# Designing a minibinder for a MaoC-like domain

The site on this MaoC-like domain-containing protein from Pseudomonadota poses a mixed chemical problem. A strand edge offers backbone hydrogen bonds, the helices beside it expose hydrophobic side chains, and charged groups lie close by. A binder has to cover the greasy surface without stranding the polar groups away from water.

Target sequence: MSAPGISPAAPPDAFVGASLGTDVLHLSLQRLVMVAGANRDFAPAHSDSEAARQGGAPAAFADVIFVFALFERLLMQWSGPRGRITRMGPLKIKDFLICGQDVSSTGTIESVRSVPGPDGVPWGEVMAKITLSQPDGREPVSGSATILVPRARGADT

Starting binder, 66 residues: MSKESKEILERHQKAFDKFMKEFEKELDKAKHLKDKDGKPYLQINMPIEGFLEFVDALDDVIEEFE

Modelled complex:
Amino acid sequence: MSAPGISPAAPPDAFVGASLGTDVLHLSLQRLVMVAGANRDFAPAHSDSEAARQGGAPAAFADVIFVFALFERLLMQWSGPRGRITRMGPLKIKDFLICGQDVSSTGTIESVRSVPGPDGVPWGEVMAKITLSQPDGREPVSGSATILVPRARGADT
Amino acid sequence: MSKESKEILERHQKAFDKFMKEFEKELDKAKHLKDKDGKPYLQINMPIEGFLEFVDALDDVIEEFE
């Protein structure tokens, strides 16, 4: 039941089992090349599909920093701008995140607890499982993250 | 290159340098492990210091040059 006047910045409902939603990004080679260059990661597999294939991947693939950035985007999209990511990891990177396809990120809340907030009122500490998948059915990355949200309703309601 | 594009790249460079100082420590700690099926994976954590500023700067680069 929605409250009248809820702004886009309203805190999300956080409870065990809730979804973080899904964020989808098309992983173009151009995007991989721009990110790898900006991050000074000159390993050829991040910009050259033939080099990636010689190393066992089917095409060019994302670097590790890009993987973390995808999860940051998911978490901030879910929490809104007042959310504060306090931990991202451990991540398990078990396969290549391949260009030329979409990548989907999502997560599920595993725990919520009340913690002292930076503004003197309680905040919700949300721990979530997070994953990346691609349309070819692979799940190249999984892991966990913790994010603080103001006035999140935890298990104590 | 426009002035705006140069400023976006400069901001990213500063945020990247600050972040990479801490991220290199996490790369040194990263573990190469095997799952229950014997398949290899990399286990790694993210240092939070400077991370949000760095990712914001990275997002600006992606948007400017996509």

In the starting model, binder residues 42 to 46 pair with the target strand running from M88 to I93. The binder's first helix lies against target A38, N39, R40 and I65, while its second crosses target F68 and E72 and extends to M34. All structures and binding effects here are computed estimates that only experiments could confirm.

Each candidate mutates the best design so far, called the parent sequence.

## The two helices

The first candidate changes I to F at position 62, late in the second helix, where the isoleucine rests against target R31 and V35. Computed against the parent sequence, the mutation is positive for binding and is kept. The phenylalanine lies on target M34 instead, and its broad ring may suit that flexible, nonpolar side chain.

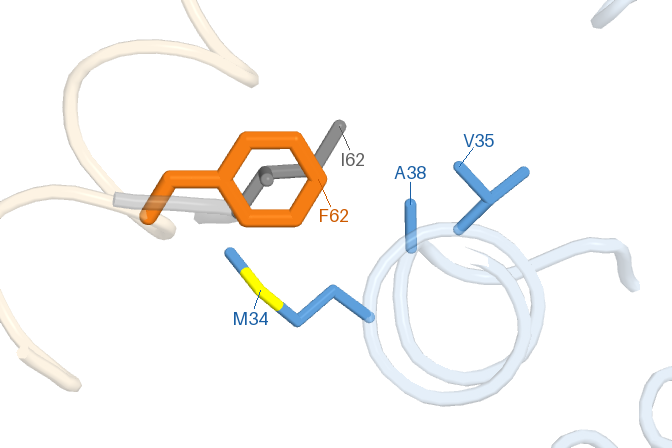
I to F at position 62 near target M34, V35 and A38, with the old side chain gray, the new one orange and target residues blue. Only one of the repeated predictions is pictured each time, with dashes for its possible hydrogen bonds; only those that persist from model to model count as bonds in the text.

The next candidate combines F to M at position 16 with F to P at position 54. Binder F16 covers target N39 and R40 from the first helix, and F54 grazes target I65 from the second. With this pair, predicted binding comes out weaker than for the parent sequence, which stays. The methionine meets target N39 and I65, the proline has no steady partner, and binder F51 loses target F68. Proline may distort the helix, though losing the ring at 16 could also matter.

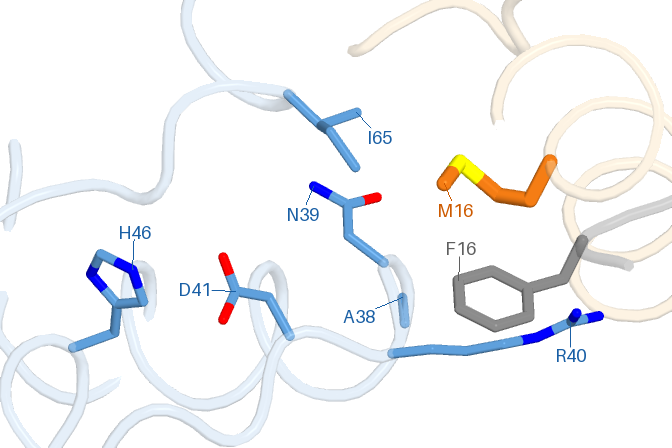
F to M at position 16, with target residues including N39, R40 and I65.

Q to M at position 13 replaces a first-helix glutamine that hydrogen bonds to target R40 in the starting model but has no steady contact in the parent sequence. With methionine introduced, modelled affinity falls, and the mutation is dropped. The new side chain only brushes target A38. A polar residue may suit this edge better, but the contacts do not clearly explain the loss.

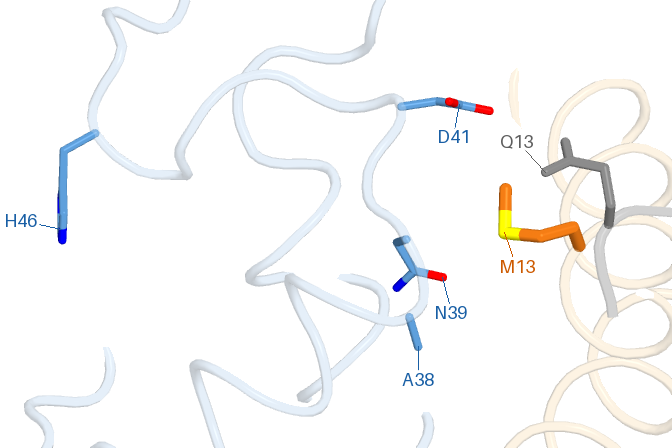
Q to M at position 13, with target A38, N39, D41 and H46.

F to L at position 19 and F to R at position 23 alter two first-helix rings that touch target I65, the latter also reaching V64. The computed effect is strongly negative for binding, and both are discarded. The binder can no longer be placed reliably on the target. Removing two rings while bringing a charge to a hydrophobic patch is a plausible cause.

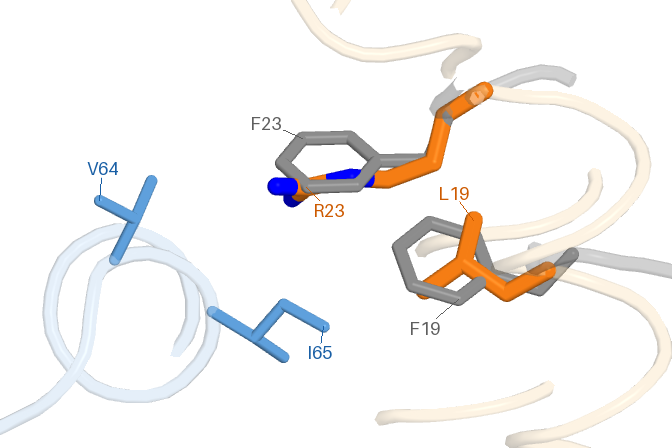
F to L at position 19 and F to R at position 23, with target V64 and I65.

## The strand edge and the neighbouring hydrophobic patch

M to Y at position 46 comes with I to L at position 48. Binder M46, in the loop after the strand, touches target F68 and M88 and shares a backbone hydrogen bond with the latter. Binder I48, early in the second helix, contacts target I85, T86 and M88. With these mutations, binding is predicted to be weaker, so neither is kept. Tyrosine retains the methionine's contacts, while leucine loses target M88. Either extra bulk at 46 or altered branching at 48 could impair the fit.

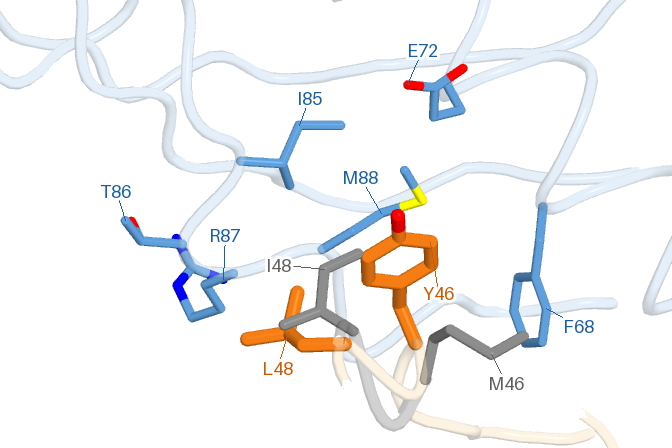
M to Y at position 46 and I to L at position 48, with target residues including F68, I85, T86 and M88.

Q to N at position 43 shortens a strand residue that leans on target P90. With asparagine introduced, expected affinity falls, and glutamine stays. The asparagine only skims target P90 and L91, suggesting that the extra methylene provides useful reach.

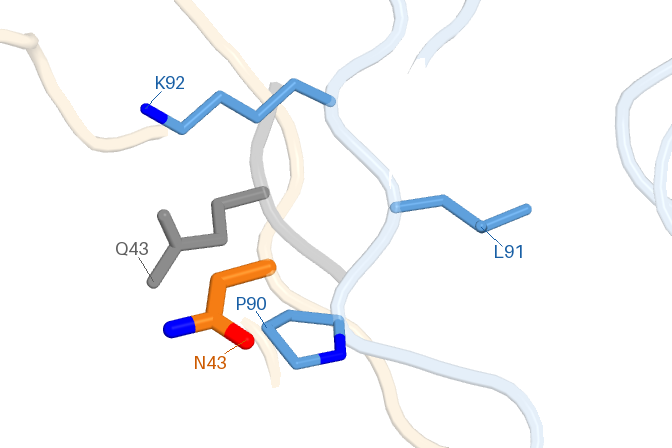
Q to N at position 43, with target P90, L91 and K92.

Another candidate pairs F to L at position 23 with I to V at position 44. The phenylalanine covers target V64 and I65, while the strand isoleucine touches target F68 and bonds, backbone to backbone, with L91. Computed against the parent sequence, the pair is flat for binding and is not adopted. Leucine contacts target I65 and F68, and valine keeps the backbone bond while touching target I93. Smaller hydrophobic residues appear tolerable here, at least together.

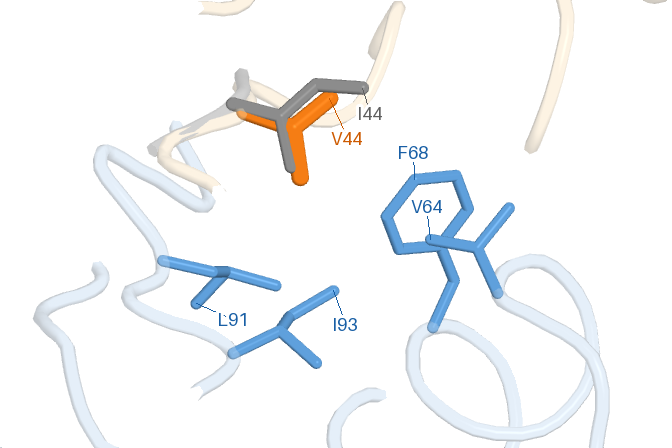
I to V at position 44, with target V64, F68, L91 and I93.

F to R at position 19 and P to D at position 40 replace a ring lying on target I65 and a strand proline that just reaches target K94. With both, predicted binding comes out far weaker, and the parent sequence stands. No dependable bound arrangement emerges. Arginine probably suits the hydrophobic patch poorly, although the aspartate may contribute.

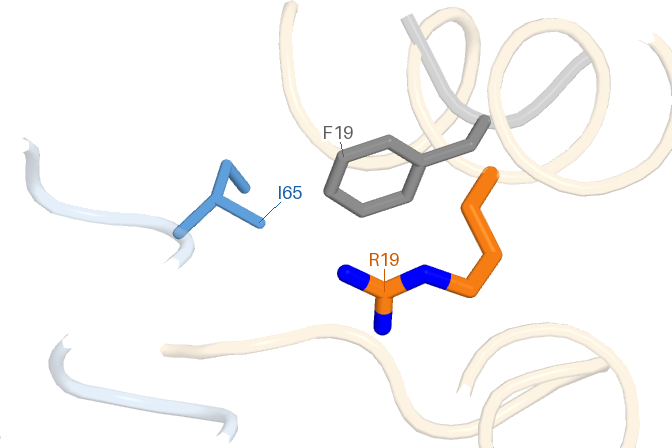
F to R at position 19, with target I65.

F to Y at position 16 and F to W at position 51 enlarge a ring on each helix. The first rests on target N39 and R40, the second on target F68, A69, E72 and M88. With these introduced, modelled affinity holds steady, and the parent sequence is retained. Tyrosine adds a hydrogen bond to the backbone of target N39. Tryptophan bonds to target E72 and exchanges M88 for I65. The new bonds may only repay the cost of taking polar groups out of water.

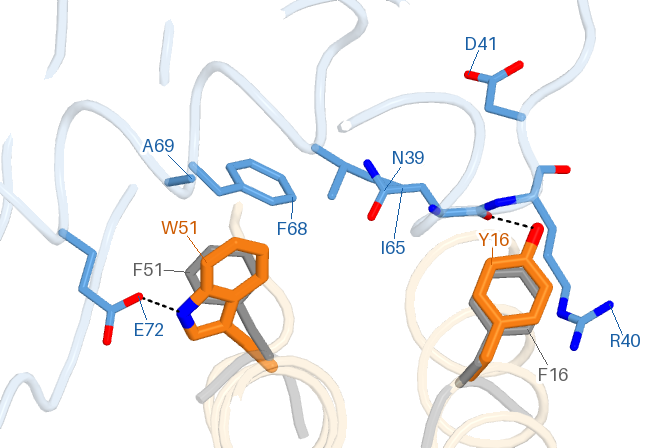
F to Y at position 16 and F to W at position 51, with target residues including N39, R40, F68 and E72.

M to V at position 46 comes with V to S at position 55. The methionine sits against target F68 and M88, and the second-helix valine makes only slight contact with target E72. The computed effect is strongly positive for binding, and both mutations enter the parent sequence. Binder V46 keeps the methionine's contacts and backbone bond and adds target L91, while binder S55 hydrogen bonds to target E72. A compact, branched residue may fit better beside the strand, and a hydroxyl suits a carboxylate, but this candidate cannot separate the two effects.

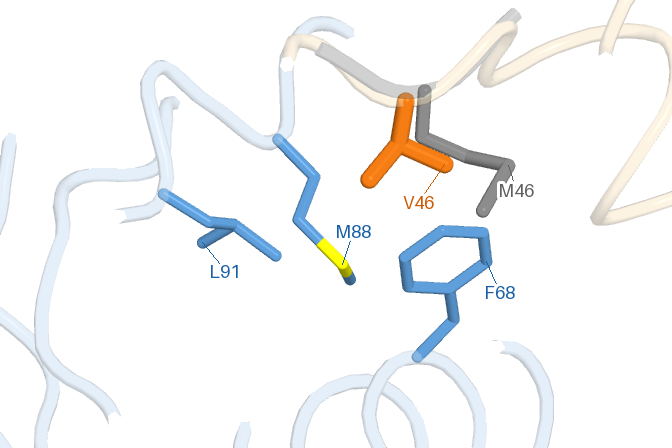
M to V at position 46, with target F68, M88 and L91.

## The helical faces and the polar rim

F to M at position 16 and F to H at position 19 replace one ring on target N39 and R40 and another now on target I65 and F68. With these mutations, binding is predicted to be far weaker, and neither is carried forward. Methionine keeps only target N39, and histidine finds no lasting contact. The result again suggests a need for a large hydrophobic residue at 19, though that position is not changed alone.

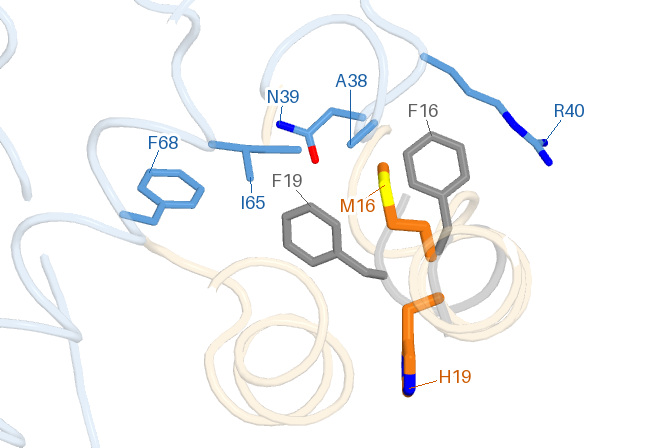
F to M at position 16 and F to H at position 19, with target A38, N39, R40, I65 and F68.

L to F at position 52 enlarges a second-helix residue that touches target E72 and I85. With the ring introduced, computed affinity falls, so leucine stays. Phenylalanine has the same partners, but contacts shift elsewhere, with binder Q13 losing target R40 and binder L58 losing target A38. The added bulk may nudge the binder out of position.

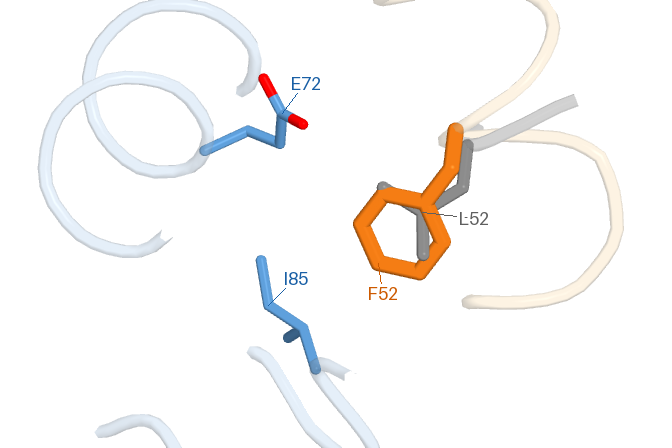
L to F at position 52, with target E72 and I85.

L to M at position 42 accompanies S to I at position 55. The strand leucine touches target I93 and shares a backbone hydrogen bond with it, while the serine bonds to target E72. Computed against the parent sequence, the pair is flat for binding and is set aside. Methionine keeps only the backbone bond, and isoleucine grazes target A69 and E72. The serine's bond therefore seems dispensable, unless the methionine compensates for its loss.

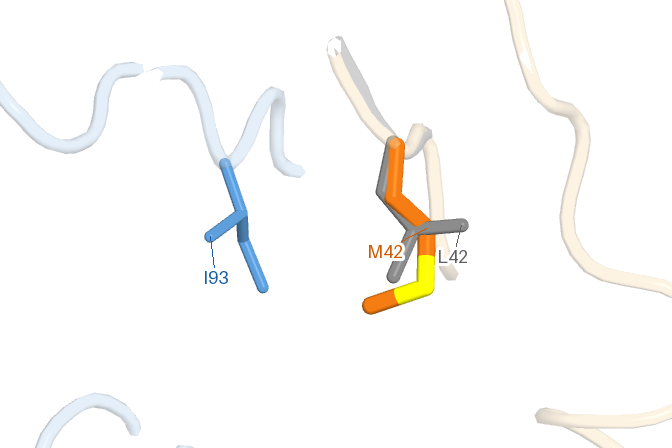
L to M at position 42, with target I93.

H to Y at position 12 and F to Y at position 16 lie one turn apart on the first helix. The histidine lightly contacts target A38 and R40, and the phenylalanine covers target N39 and R40. With two tyrosines, predicted binding comes out stronger, and both are kept. Binder Y12 hydrogen bonds to the backbone of target A38, binder Y16 stays on target R40, and binder F51 gains target I65. The new bond is a plausible reason, since tyrosine at 16 brings no net gain in its earlier pairing, but neither mutation is isolated.

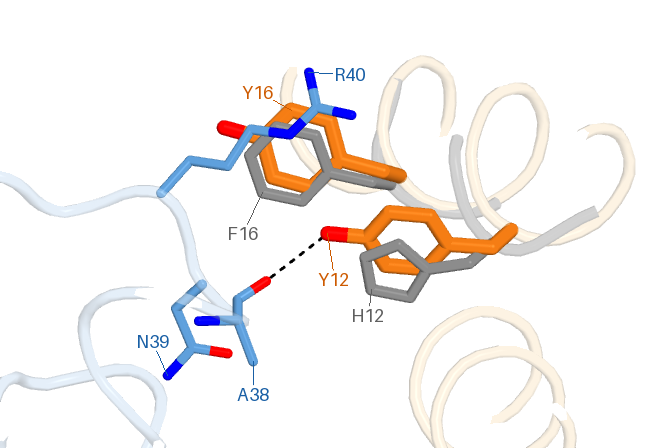
H to Y at position 12 and F to Y at position 16, with target A38, N39 and R40.

E to K at position 4 reverses a first-helix charge with no steady target contact, and L to V at position 58 trims a second-helix residue resting on target A38. With these introduced, modelled affinity rises, and both join the parent sequence. Lysine has no steady contact either, and valine still touches target A38. Elsewhere, binder F54 gains target N39 and binder F62 regains target M34. The smaller residue may let the helix settle closer, although an indirect effect of the charge is also possible.

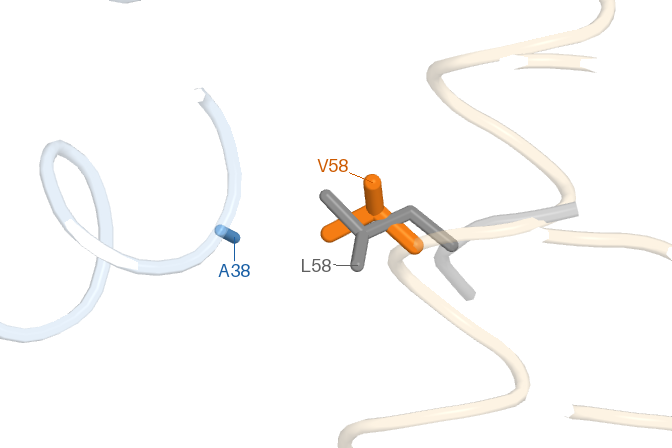
L to V at position 58, with target A38.

Q to S at position 13 and I to T at position 48 replace a glutamine now bonded to target R40 and an isoleucine nestled against target I85, T86 and M88. The computed effect is negative for binding, and the parent sequence stands. Serine makes no stable contact. Threonine touches target R87 and bonds to the backbone of target M88, while binder V46 loses its own bond to that residue. The threonine hydroxyl may compete with strand pairing, and serine may be too short to reach the arginine.

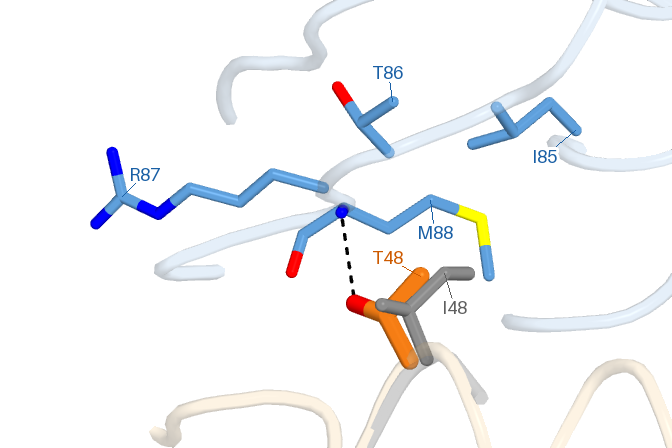
I to T at position 48, with target I85, T86, R87 and M88.

## The whole interface

The best design overall: MSKKSKEILERYQKAYDKFMKEFEKELDKAKHLKDKDGKPYLQINVPIEGFLEFSDAVDDVFEEFE

It differs from the start by carrying K4, Y12, Y16, V46, S55, V58 and F62. Its predicted binding is far better than that of the starting binder, and its interface is modelled with confidence.

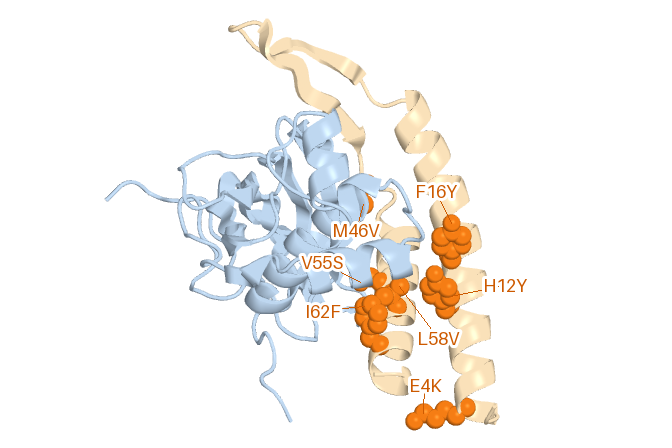
The final complex, with the target pale blue, the binder pale orange and side chains that differ from the start as orange spheres.

The predictions favor a binder whose backbone pairs with target I93, L91 and M88 through positions 42, 44 and 46. Beside that pairing, they favor a compact valine at 46, isoleucine at 48 and the reach of glutamine at 43. Binder F19, F23 and F51 cover the hydrophobic patch around target I65 and F68, with leucine at 23 and tryptophan at 51 each tolerated in a paired mutation.

At the rim, the favored binder offers Y12, Q13 and Y16 to target A38 and R40, and places a small hydrophobic V58 and an aromatic F62 near target A38 and M34. Serine at 55 can bond to target E72 but appears optional.

The predictions argue against charged or polar residues at binder positions 19 and 23, added bulk at 46 and 52, loss of the ring at 16, leucine or threonine at 48, and proline within the second helix. Most of these preferences come from paired mutations, so the share belonging to each position remains an inference.